Designing a minibinder against bacterial S-adenosylmethionine decarboxylase proenzyme

A lone phenylalanine stands out among the leucines and charged side chains of a largely helical site on bacterial S-adenosylmethionine decarboxylase proenzyme, the target of this 72-residue minibinder. Every structure here is predicted, and every effect on binding is computed from those models rather than measured.

Target sequence: MGQSSGPDQSQKNHREGGGPLGQEKPLGVHCILELFGCPSELLDDLNFIERAIEEGSKAARSSLIHITSHKFSPQGVTAVGLLAESHLSVHTWPERNYAAVDIFTCGERTQPEHACELLVQLFQPKQYSLLVLSRGWQGESPRIEKHRVEEAELCPVRG

Starting binder: RRRLRRGEGGVRVYPERRPLNPNNPKDMEIVAEEVEEILKEVDPEDLEDVDVMFWKNKKGEWMAAIIVILPR

Here is the predicted structure of the unmutated complex.
Amino acid sequence: MGQSSGPDQSQKNHREGGGPLGQEKPLGVHCILELFGCPSELLDDLNFIERAIEEGSKAARSSLIHITSHKFSPQGVTAVGLLAESHLSVHTWPERNYAAVDIFTCGERTQPEHACELLVQLFQPKQYSLLVLSRGWQGESPRIEKHRVEEAELCPVRG
Amino acid sequence: RRRLRRGEGGVRVYPERRPLNPNNPKDMEIVAEEVEEILKEVDPEDLEDVDVMFWKNKKGEWMAAIIVILPR
């Protein structure tokens, strides 16, 4: 048994399969949500954005600690919700009817995609794009779990 | 009442059909009745949260939506 170059069984996190085949679960899930064709008045309403972050954190089964926000002149909002499980951020361009949202949460019990579903319904986009990444794989890049581009299936009460 | 539903997850948003002012007690009674009707269609063991959100539209009218959060 002179083979000293075999798998390094003493470093479980760095072995082939480290632990029971490496990490079985990611450390977190990151949702990248693009909202196109939103009503500009919603995107320029700081209170609406902050309320949307509050509701999104509940939908994600996360705990909102604090919101830091800024309303730009002549228009546009940036707001970031600090979560116990990481963050939920919103950046808006009312002049382009566009919002960029990202939600990153750790833990098995969080549901960041729920927050995305809520925000799509609240922001009333004509179309949206959702990219879901799993992150925090030991020694590996993020994994794409889901990528969808959809017309928003909202009730046609846009009167 | 119209129901807005997207995806198969546990979040459902029910926009109100008419303006409802959160500072008007009679309008808040209407909201409460709408919540009760919606919850009749929800398995109570599945209910995680129910909230109401208000905002102003371009005309300055108060709009409302009822938000129901269910398990995924």

The binder lays three strands across the target's helices. Substitutions always refer to the binder. Each candidate is made from, and compared with, the best design so far, and its substitutions carry forward only if it comes out ahead.

The first candidate is p.Gly10Gln/p.Asp49Tyr. Loop residue Gly10 grazes target His114 and Glu117, while Asp49, on the second strand, just reaches target Lys58. Where does it stand in predicted binding? About level with the starting design. Gln10 rests on target His114, and Tyr49 lies against target Lys58 and hydrogen-bonds to target Glu55. Some packing is lost elsewhere, which may cancel these gains.

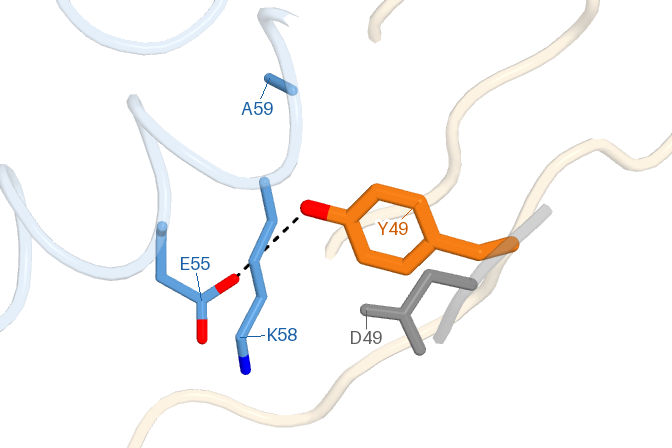
Close-up of p.Asp49Tyr, with the old side chain gray, the new one orange, and target Glu55, Lys58 and Ala59 blue. Each close-up shows one of several predicted models, with close polar atoms joined by dashes; the text goes by what most predictions agree on, which may be fewer bonds.

In p.Trp55Gly/p.Arg72His, the second-strand tryptophan being replaced covers target Leu42 and Phe48, and the terminal arginine meets target Gln111 and His114 and forms a salt bridge with target Glu117. Is this candidate predicted to bind more tightly? No, far less tightly. No reliable pose emerges. Losing a large ring and a charge pair could each be costly, and their effects cannot be separated here.

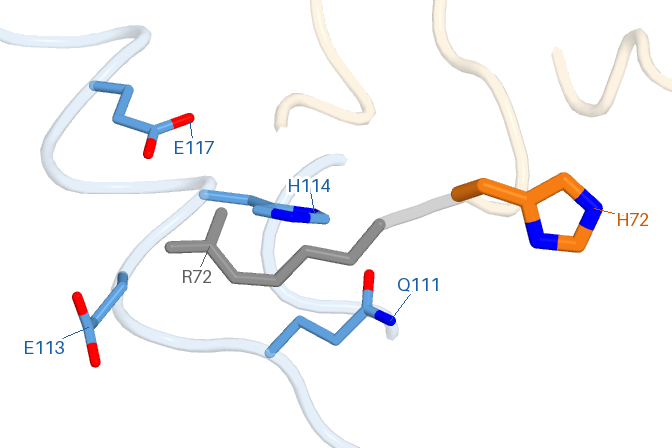
The p.Arg72His substitution beside target Gln111, Glu113, His114 and Glu117.

Candidate p.Leu4Arg/p.Gly10Ser changes a first-helix leucine with no lasting target contact, along with the glycine near target His114 and Glu117. Would it be expected to bind less well? No, about as well. Ser10 hydrogen-bonds to target His114 and makes a backbone hydrogen bond with target Glu117, while Arg4 stays unengaged. Such bonds may do little more than replace bonds to water.

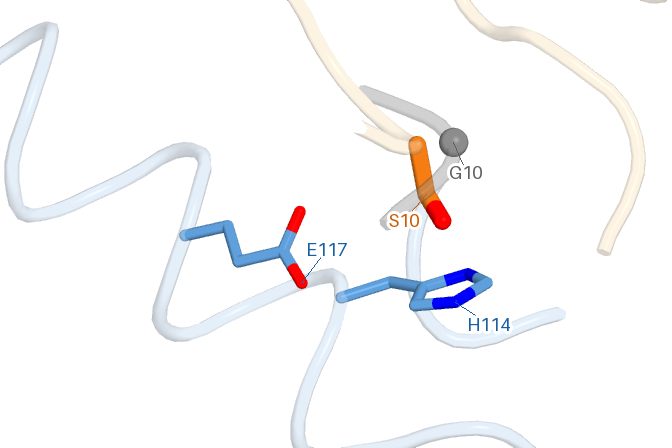
The p.Gly10Ser substitution with target His114 and Glu117.

With p.Gly10Ser/p.Trp55Tyr, the same glycine changes alongside the tryptophan on target Leu42 and Phe48. How does its modelled binding compare with that of the best design so far? The two are roughly level. Ser10 only brushes target Glu117, and Tyr55 keeps both of the tryptophan's partners, suggesting that a smaller aromatic ring covers this patch adequately.

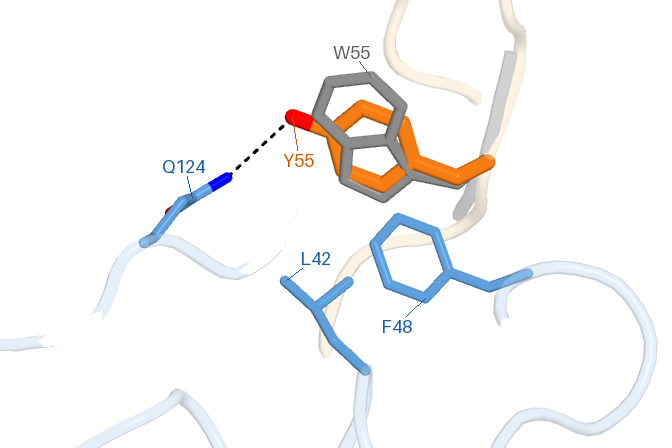
The p.Trp55Tyr substitution with target Leu42, Phe48 and Gln124.

Next is p.Val11Pro/p.Met53Gln. On the first strand, Val11 touches target His114 and Leu118 and makes a backbone hydrogen bond to target Gln121. On the second, Met53 nestles among target Phe48, Arg51, Ala52 and Leu122. Does predicted binding tighten? No, it weakens greatly, and the binder cannot be placed with confidence. Proline removes a backbone hydrogen-bond donor and glutamine brings polarity to a greasy patch, so either could be responsible.

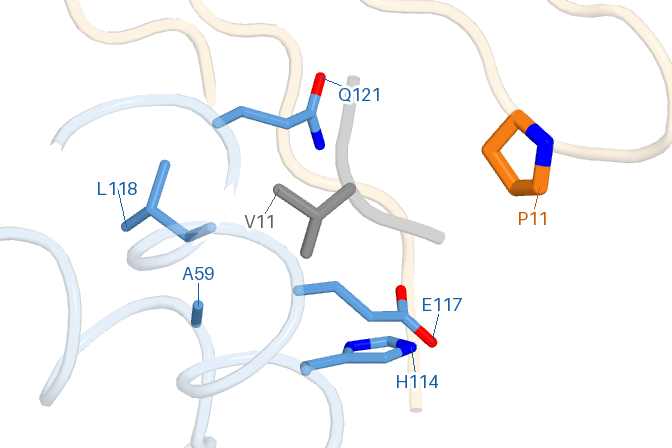
The p.Val11Pro substitution, laid onto the earlier pose, near target His114, Leu118 and Gln121.

Candidate p.Met53Asp changes only that methionine between target Phe48 and Leu122. Would it be expected to bind less well? Yes, far less well. The model offers no trustworthy arrangement of the complex. A short, charged side chain probably cannot fill the methionine's space or repay the cost of shedding its water.

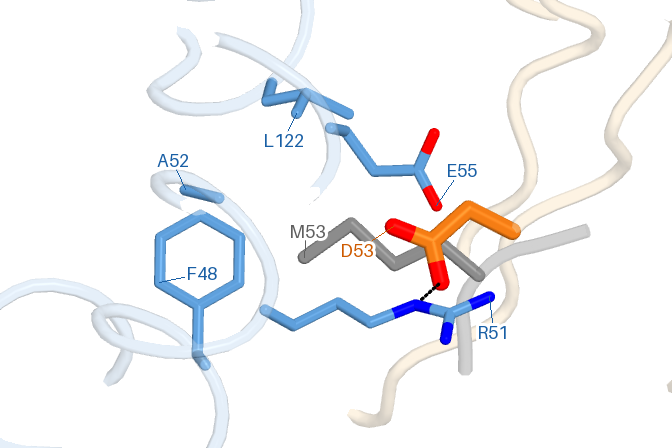
The p.Met53Asp substitution among target Phe48, Arg51, Ala52, Glu55 and Leu122.

In p.Gly10Met/p.Met53Lys, the same methionine changes together with the glycine that grazes target His114 and Glu117. Where does this candidate fall in predicted binding? Far behind, with no dependable pose. Lysine is long and flexible like methionine, so its charged tip is a likely problem, although a contribution from Met10 cannot be excluded.

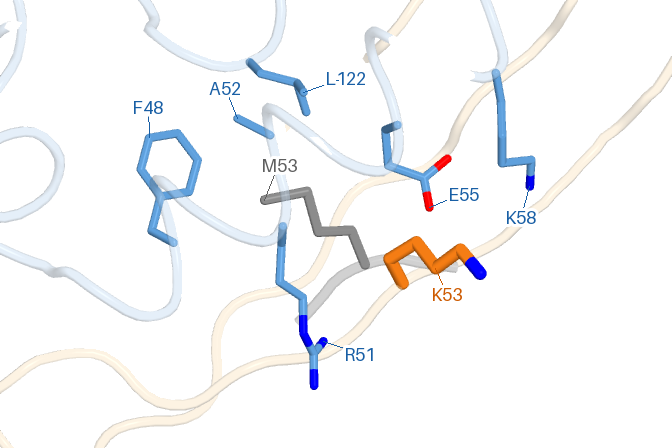
The p.Met53Lys substitution near target Phe48, Arg51, Glu55 and Leu122.

Candidate p.Met53Asn/p.Trp55Phe replaces both second-strand residues that press on target Phe48. Is it modelled to bind more tightly? No, much less tightly, and its placement is uncertain. Since another aromatic ring is tolerated at binder position 55, suspicion falls on the short, polar asparagine, though neither substitution is tested alone.

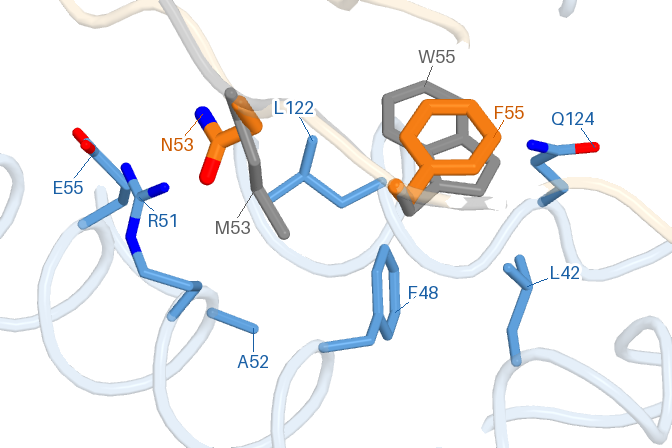
The p.Met53Asn/p.Trp55Phe candidate, laid onto the earlier pose, near target Leu42, Phe48, Ala52 and Leu122.

With p.Met53His, a ring replaces the methionine lying against target Phe48, Arg51, Ala52 and Leu122. Would predicted binding suffer? Yes, severely. No convincing pose is found. Histidine is bulky but also polar and rigid, which suggests that this spot needs hydrophobicity and a suitable shape as well as volume.

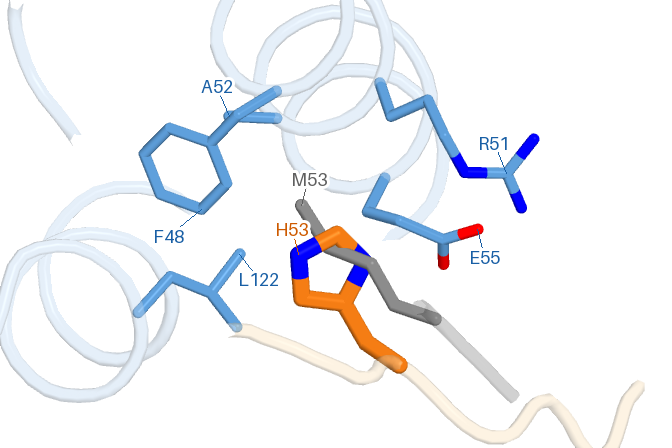
The p.Met53His substitution among target Phe48, Arg51, Ala52, Glu55 and Leu122.

Candidate p.Pro15Asn/p.Glu34Asp alters the end of the first strand and a position in the second helix, neither in steady contact with the target. Where does it stand in predicted binding? Ahead, and both substitutions carry forward. Asn15 pairs backbone to backbone with Cys155 and Val157 in the target's C-terminal tail. Asp34 touches target Val157 and forms a salt bridge with target Arg158, and binder Tyr14 and Glu16 also meet the tail. Removing proline frees a backbone NH, which may help recruit this segment, but either substitution could supply the gain.

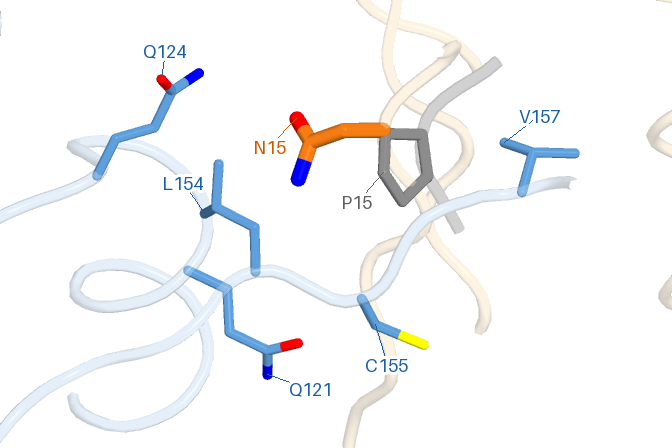
The p.Pro15Asn substitution with target Gln121, Gln124, Leu154, Cys155 and Val157.

In p.Glu16Tyr, the residue replaced is the loop glutamate now resting on target Val157. Is this candidate expected to bind more tightly? Yes, and it becomes the best design so far. Tyr16 lies against target Arg158 and the pose shifts. Binder Asn15 trades its backbone pairing with the tail for contacts with target Gln121 and Gln124, while binder Val11 gains a backbone hydrogen bond to target Glu117. An aromatic ring suits an arginine neighbour, although the wider rearrangement may matter too.

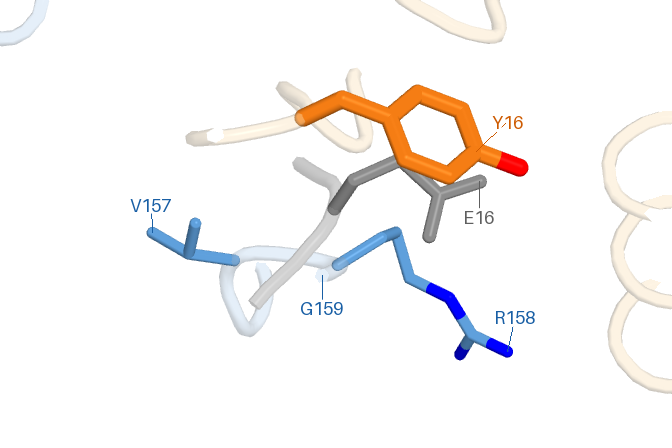
The p.Glu16Tyr substitution beside target Val157, Arg158 and Gly159.

Candidate p.Tyr14Val/p.Tyr16Asp replaces first-strand Tyr14, which contacts target Cys155, Pro156 and Arg158, and Tyr16, which shares that arginine. Would it bind less well in the model? Yes, less well. Neither new residue holds a contact with the target, and the pose shifts. The two rings probably give the tail a broad surface that these smaller side chains cannot provide.

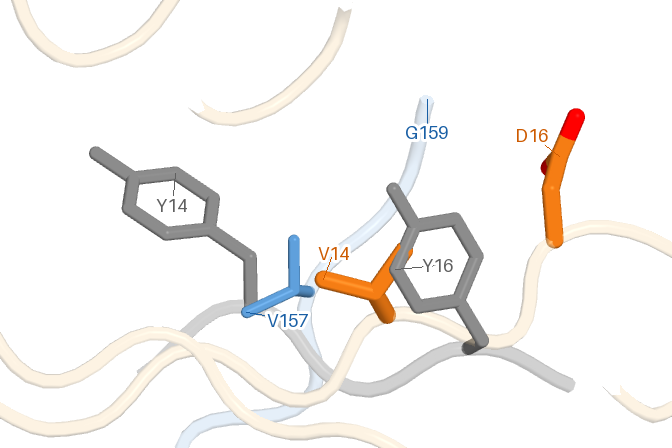
The p.Tyr14Val/p.Tyr16Asp candidate, with the old binder laid onto the new pose, near target Val157 and Gly159.

With p.Tyr16Trp/p.Ala65Phe, larger side chains replace the tyrosine on target Arg158 and a third-strand alanine that just reaches target Leu122. Where does predicted binding end up? About level with the best design so far. Trp16 keeps the arginine contact and Phe65 settles against the leucine, but hydrogen bonds from binder Val11 and Asn15 disappear. The extra packing may simply offset those losses.

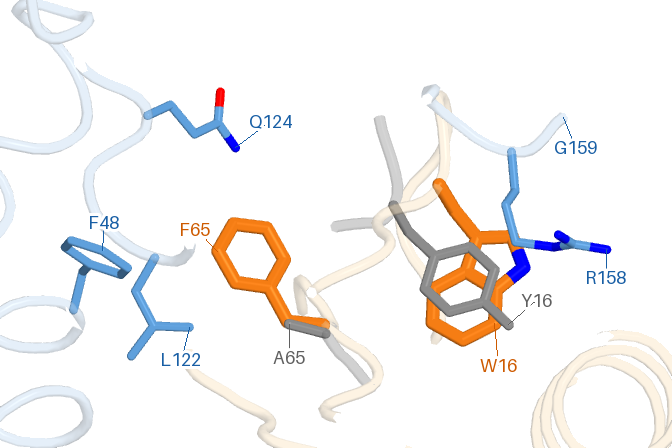
The p.Tyr16Trp/p.Ala65Phe candidate near target Phe48, Leu122 and Arg158.

Candidate p.Arg1Glu/p.Val13Thr changes the unengaged first residue and a first-strand valine seated on target Leu118, Gln121 and Leu122. Is tighter binding predicted? No, far weaker binding. Glu1 remains unengaged, while Thr13 keeps target Gln121 but loses both leucines. Threonine is close to valine in shape, so the likely cause is a hydroxyl where the leucines favor a methyl group, though the charge reversal is not ruled out.

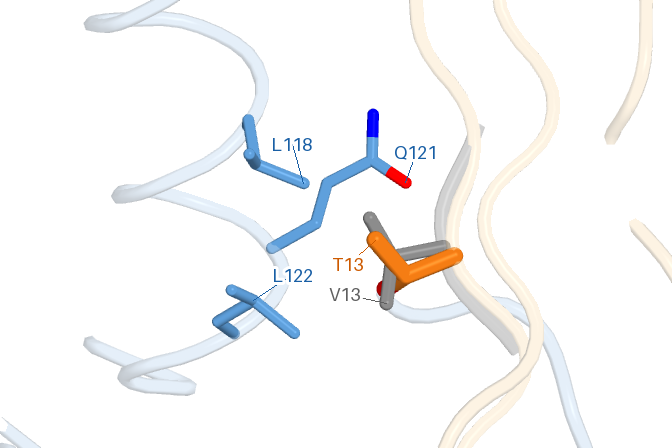
The p.Val13Thr substitution with target Leu118, Gln121 and Leu122.

In p.Leu4Ile, a first-helix leucine with no steady target partner becomes its isomer. Would this candidate be expected to bind less well? No, about as well. Ile4 also stays out of the interface. Binder Arg72 loses a salt bridge with target Glu113 but also moves away from the like charge of target Lys146, changes that may balance.

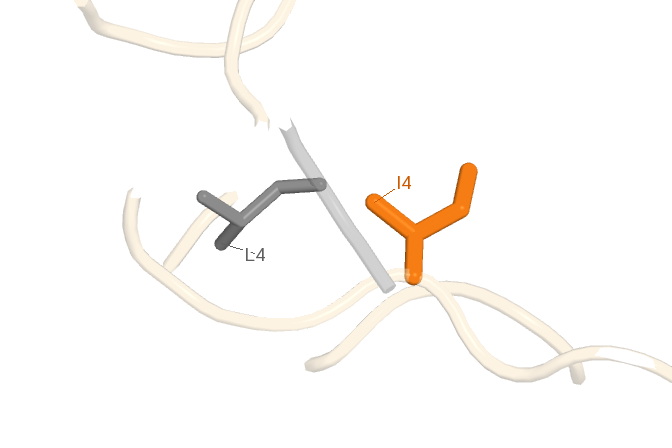
The p.Leu4Ile substitution, with no target residue close enough to draw.

Candidate p.Arg17Lys replaces a loop arginine that touches target Val157 and Gly159 and pairs with the backbone of target Arg158. How does it place in computed binding? Roughly level, so it is not kept. Lys17 loses the glycine contact but retains the other two. Backbone pairing needs no particular side chain, which may explain the tolerance.

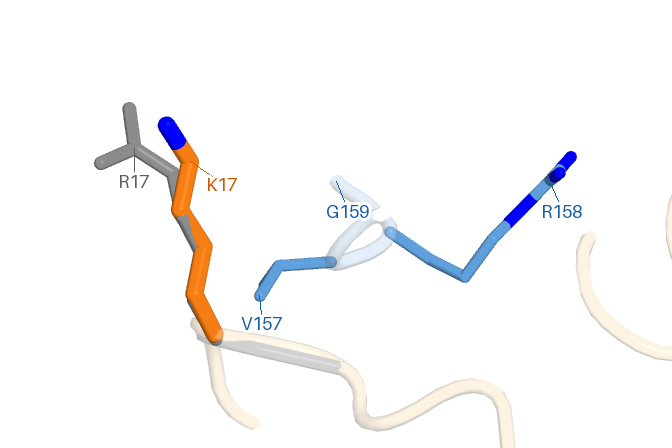
The p.Arg17Lys substitution beside target Val157, Arg158 and Gly159.

With p.Arg17Lys/p.Leu20Arg, that tail-contacting arginine changes along with a loop leucine that has no lasting target contact. Does predicted binding tighten? Yes, and both substitutions are kept. Arg20 hydrogen-bonds to the backbone of Gly159, the target's last residue, and Lys17 touches target Val157. Binder Val11 and Val13 also gain backbone hydrogen bonds to target Gln121. Because p.Arg17Lys alone makes little difference, Arg20 probably supplies the gain, its long, positive side chain helping to hold the chain end.

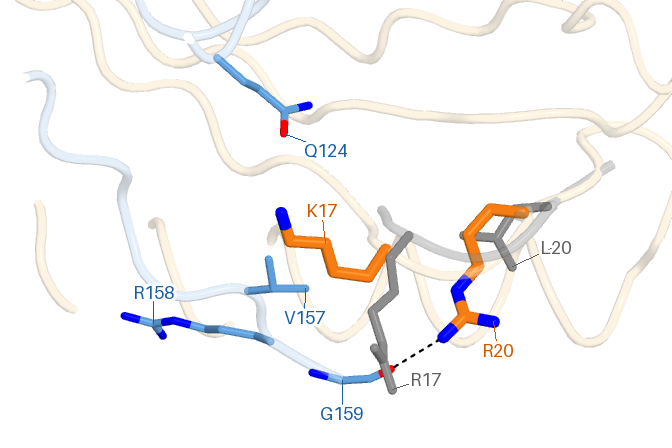
The p.Arg17Lys/p.Leu20Arg candidate with target Gln124, Val157, Arg158 and Gly159.

Candidate p.Val13Thr/p.Arg72Leu changes the valine on target Leu118, Gln121 and Leu122, and the arginine bonded to target His114 and Glu117. Would it be expected to bind less well? Yes, far less well. The pose shifts, and Thr13 hydrogen-bonds to target Gln121 but again loses both leucines. Leu72 makes only a backbone hydrogen bond to target His114. The repeated pattern points toward threonine, although the missing salt bridge may add to the cost.

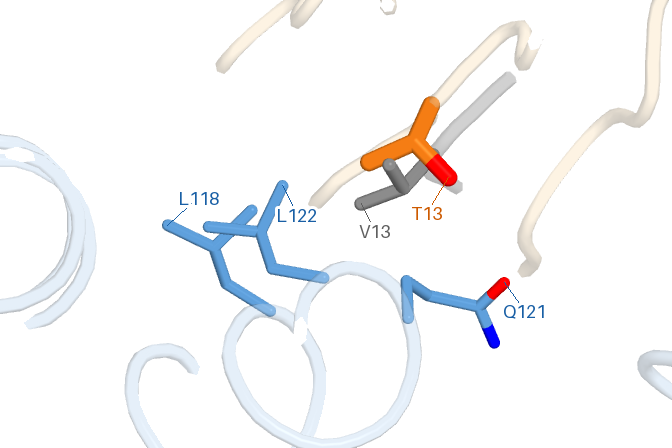
The p.Val13Thr substitution in this candidate, near target Leu118, Gln121 and Leu122.

In p.Tyr16Leu, the tyrosine being replaced now only skims target Val157, Arg158 and Gly159. Where does this candidate stand in predicted binding? Behind the best design so far. Leu16 does lie against target Arg158, so local contacts do not explain the result. The cost may be indirect, since binder Val11 and Val13 lose their backbone hydrogen bonds to target Gln121, and Val13 leaves target Leu118.

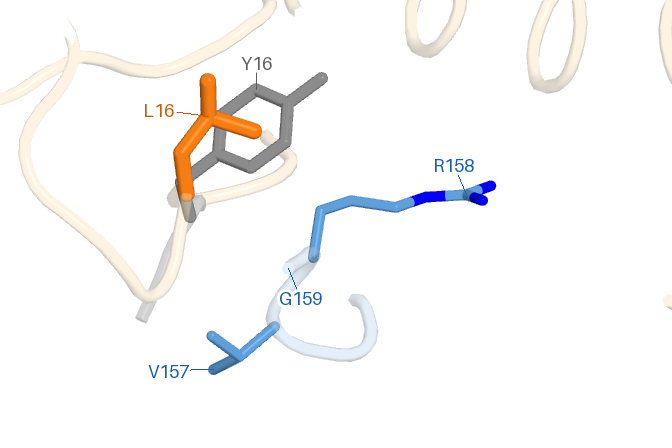
The p.Tyr16Leu substitution beside target Val157, Arg158 and Gly159.

The best design overall carries p.Pro15Asn/p.Glu16Tyr/p.Arg17Lys/p.Leu20Arg/p.Glu34Asp. It is predicted to bind far better than the starting design, and its interface is modelled with confidence.

Final binder: RRRLRRGEGGVRVYNYKRPRNPNNPKDMEIVAEDVEEILKEVDPEDLEDVDVMFWKNKKGEWMAAIIVILPR

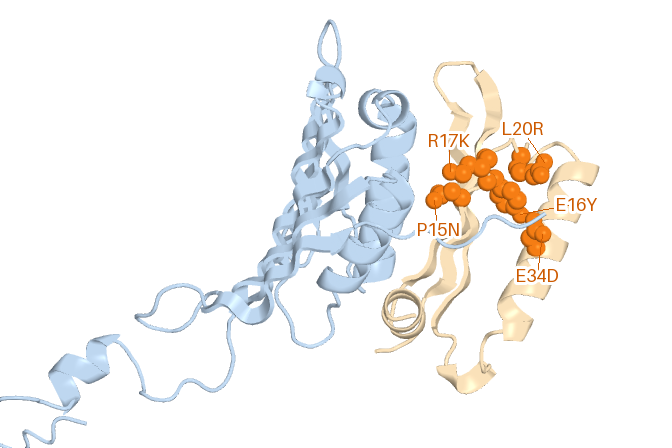
The whole final complex, with the target pale blue, the binder pale orange, and side chains that differ from the start as orange spheres.

Against this target, the predictions favor a hydrophobic center on the binder's strands. Methionine at position 53 fits between target Phe48 and Leu122, valine at 13 covers target Leu118 and Leu122, and tryptophan or tyrosine at 55 meets target Phe48. Around that center, the best design keeps backbone hydrogen bonds from Val11 and Val13 to target Gln121 and a salt bridge from Arg72 to target Glu117, though their separate contributions are untested.

The predicted gains come from binder positions facing the target's tail. They favor an aromatic ring at 16, with Tyr14 retained nearby, Asn15 together with Asp34, and arginine at 20, tested alongside Lys17. Candidates with substitutions at binder position 4, or with added polar contacts at 10 and 49, show little change. The predictions argue most strongly against polar or charged residues at binder position 53. On evidence from paired substitutions, they also disfavor threonine at 13, proline at 11 and glycine at 55.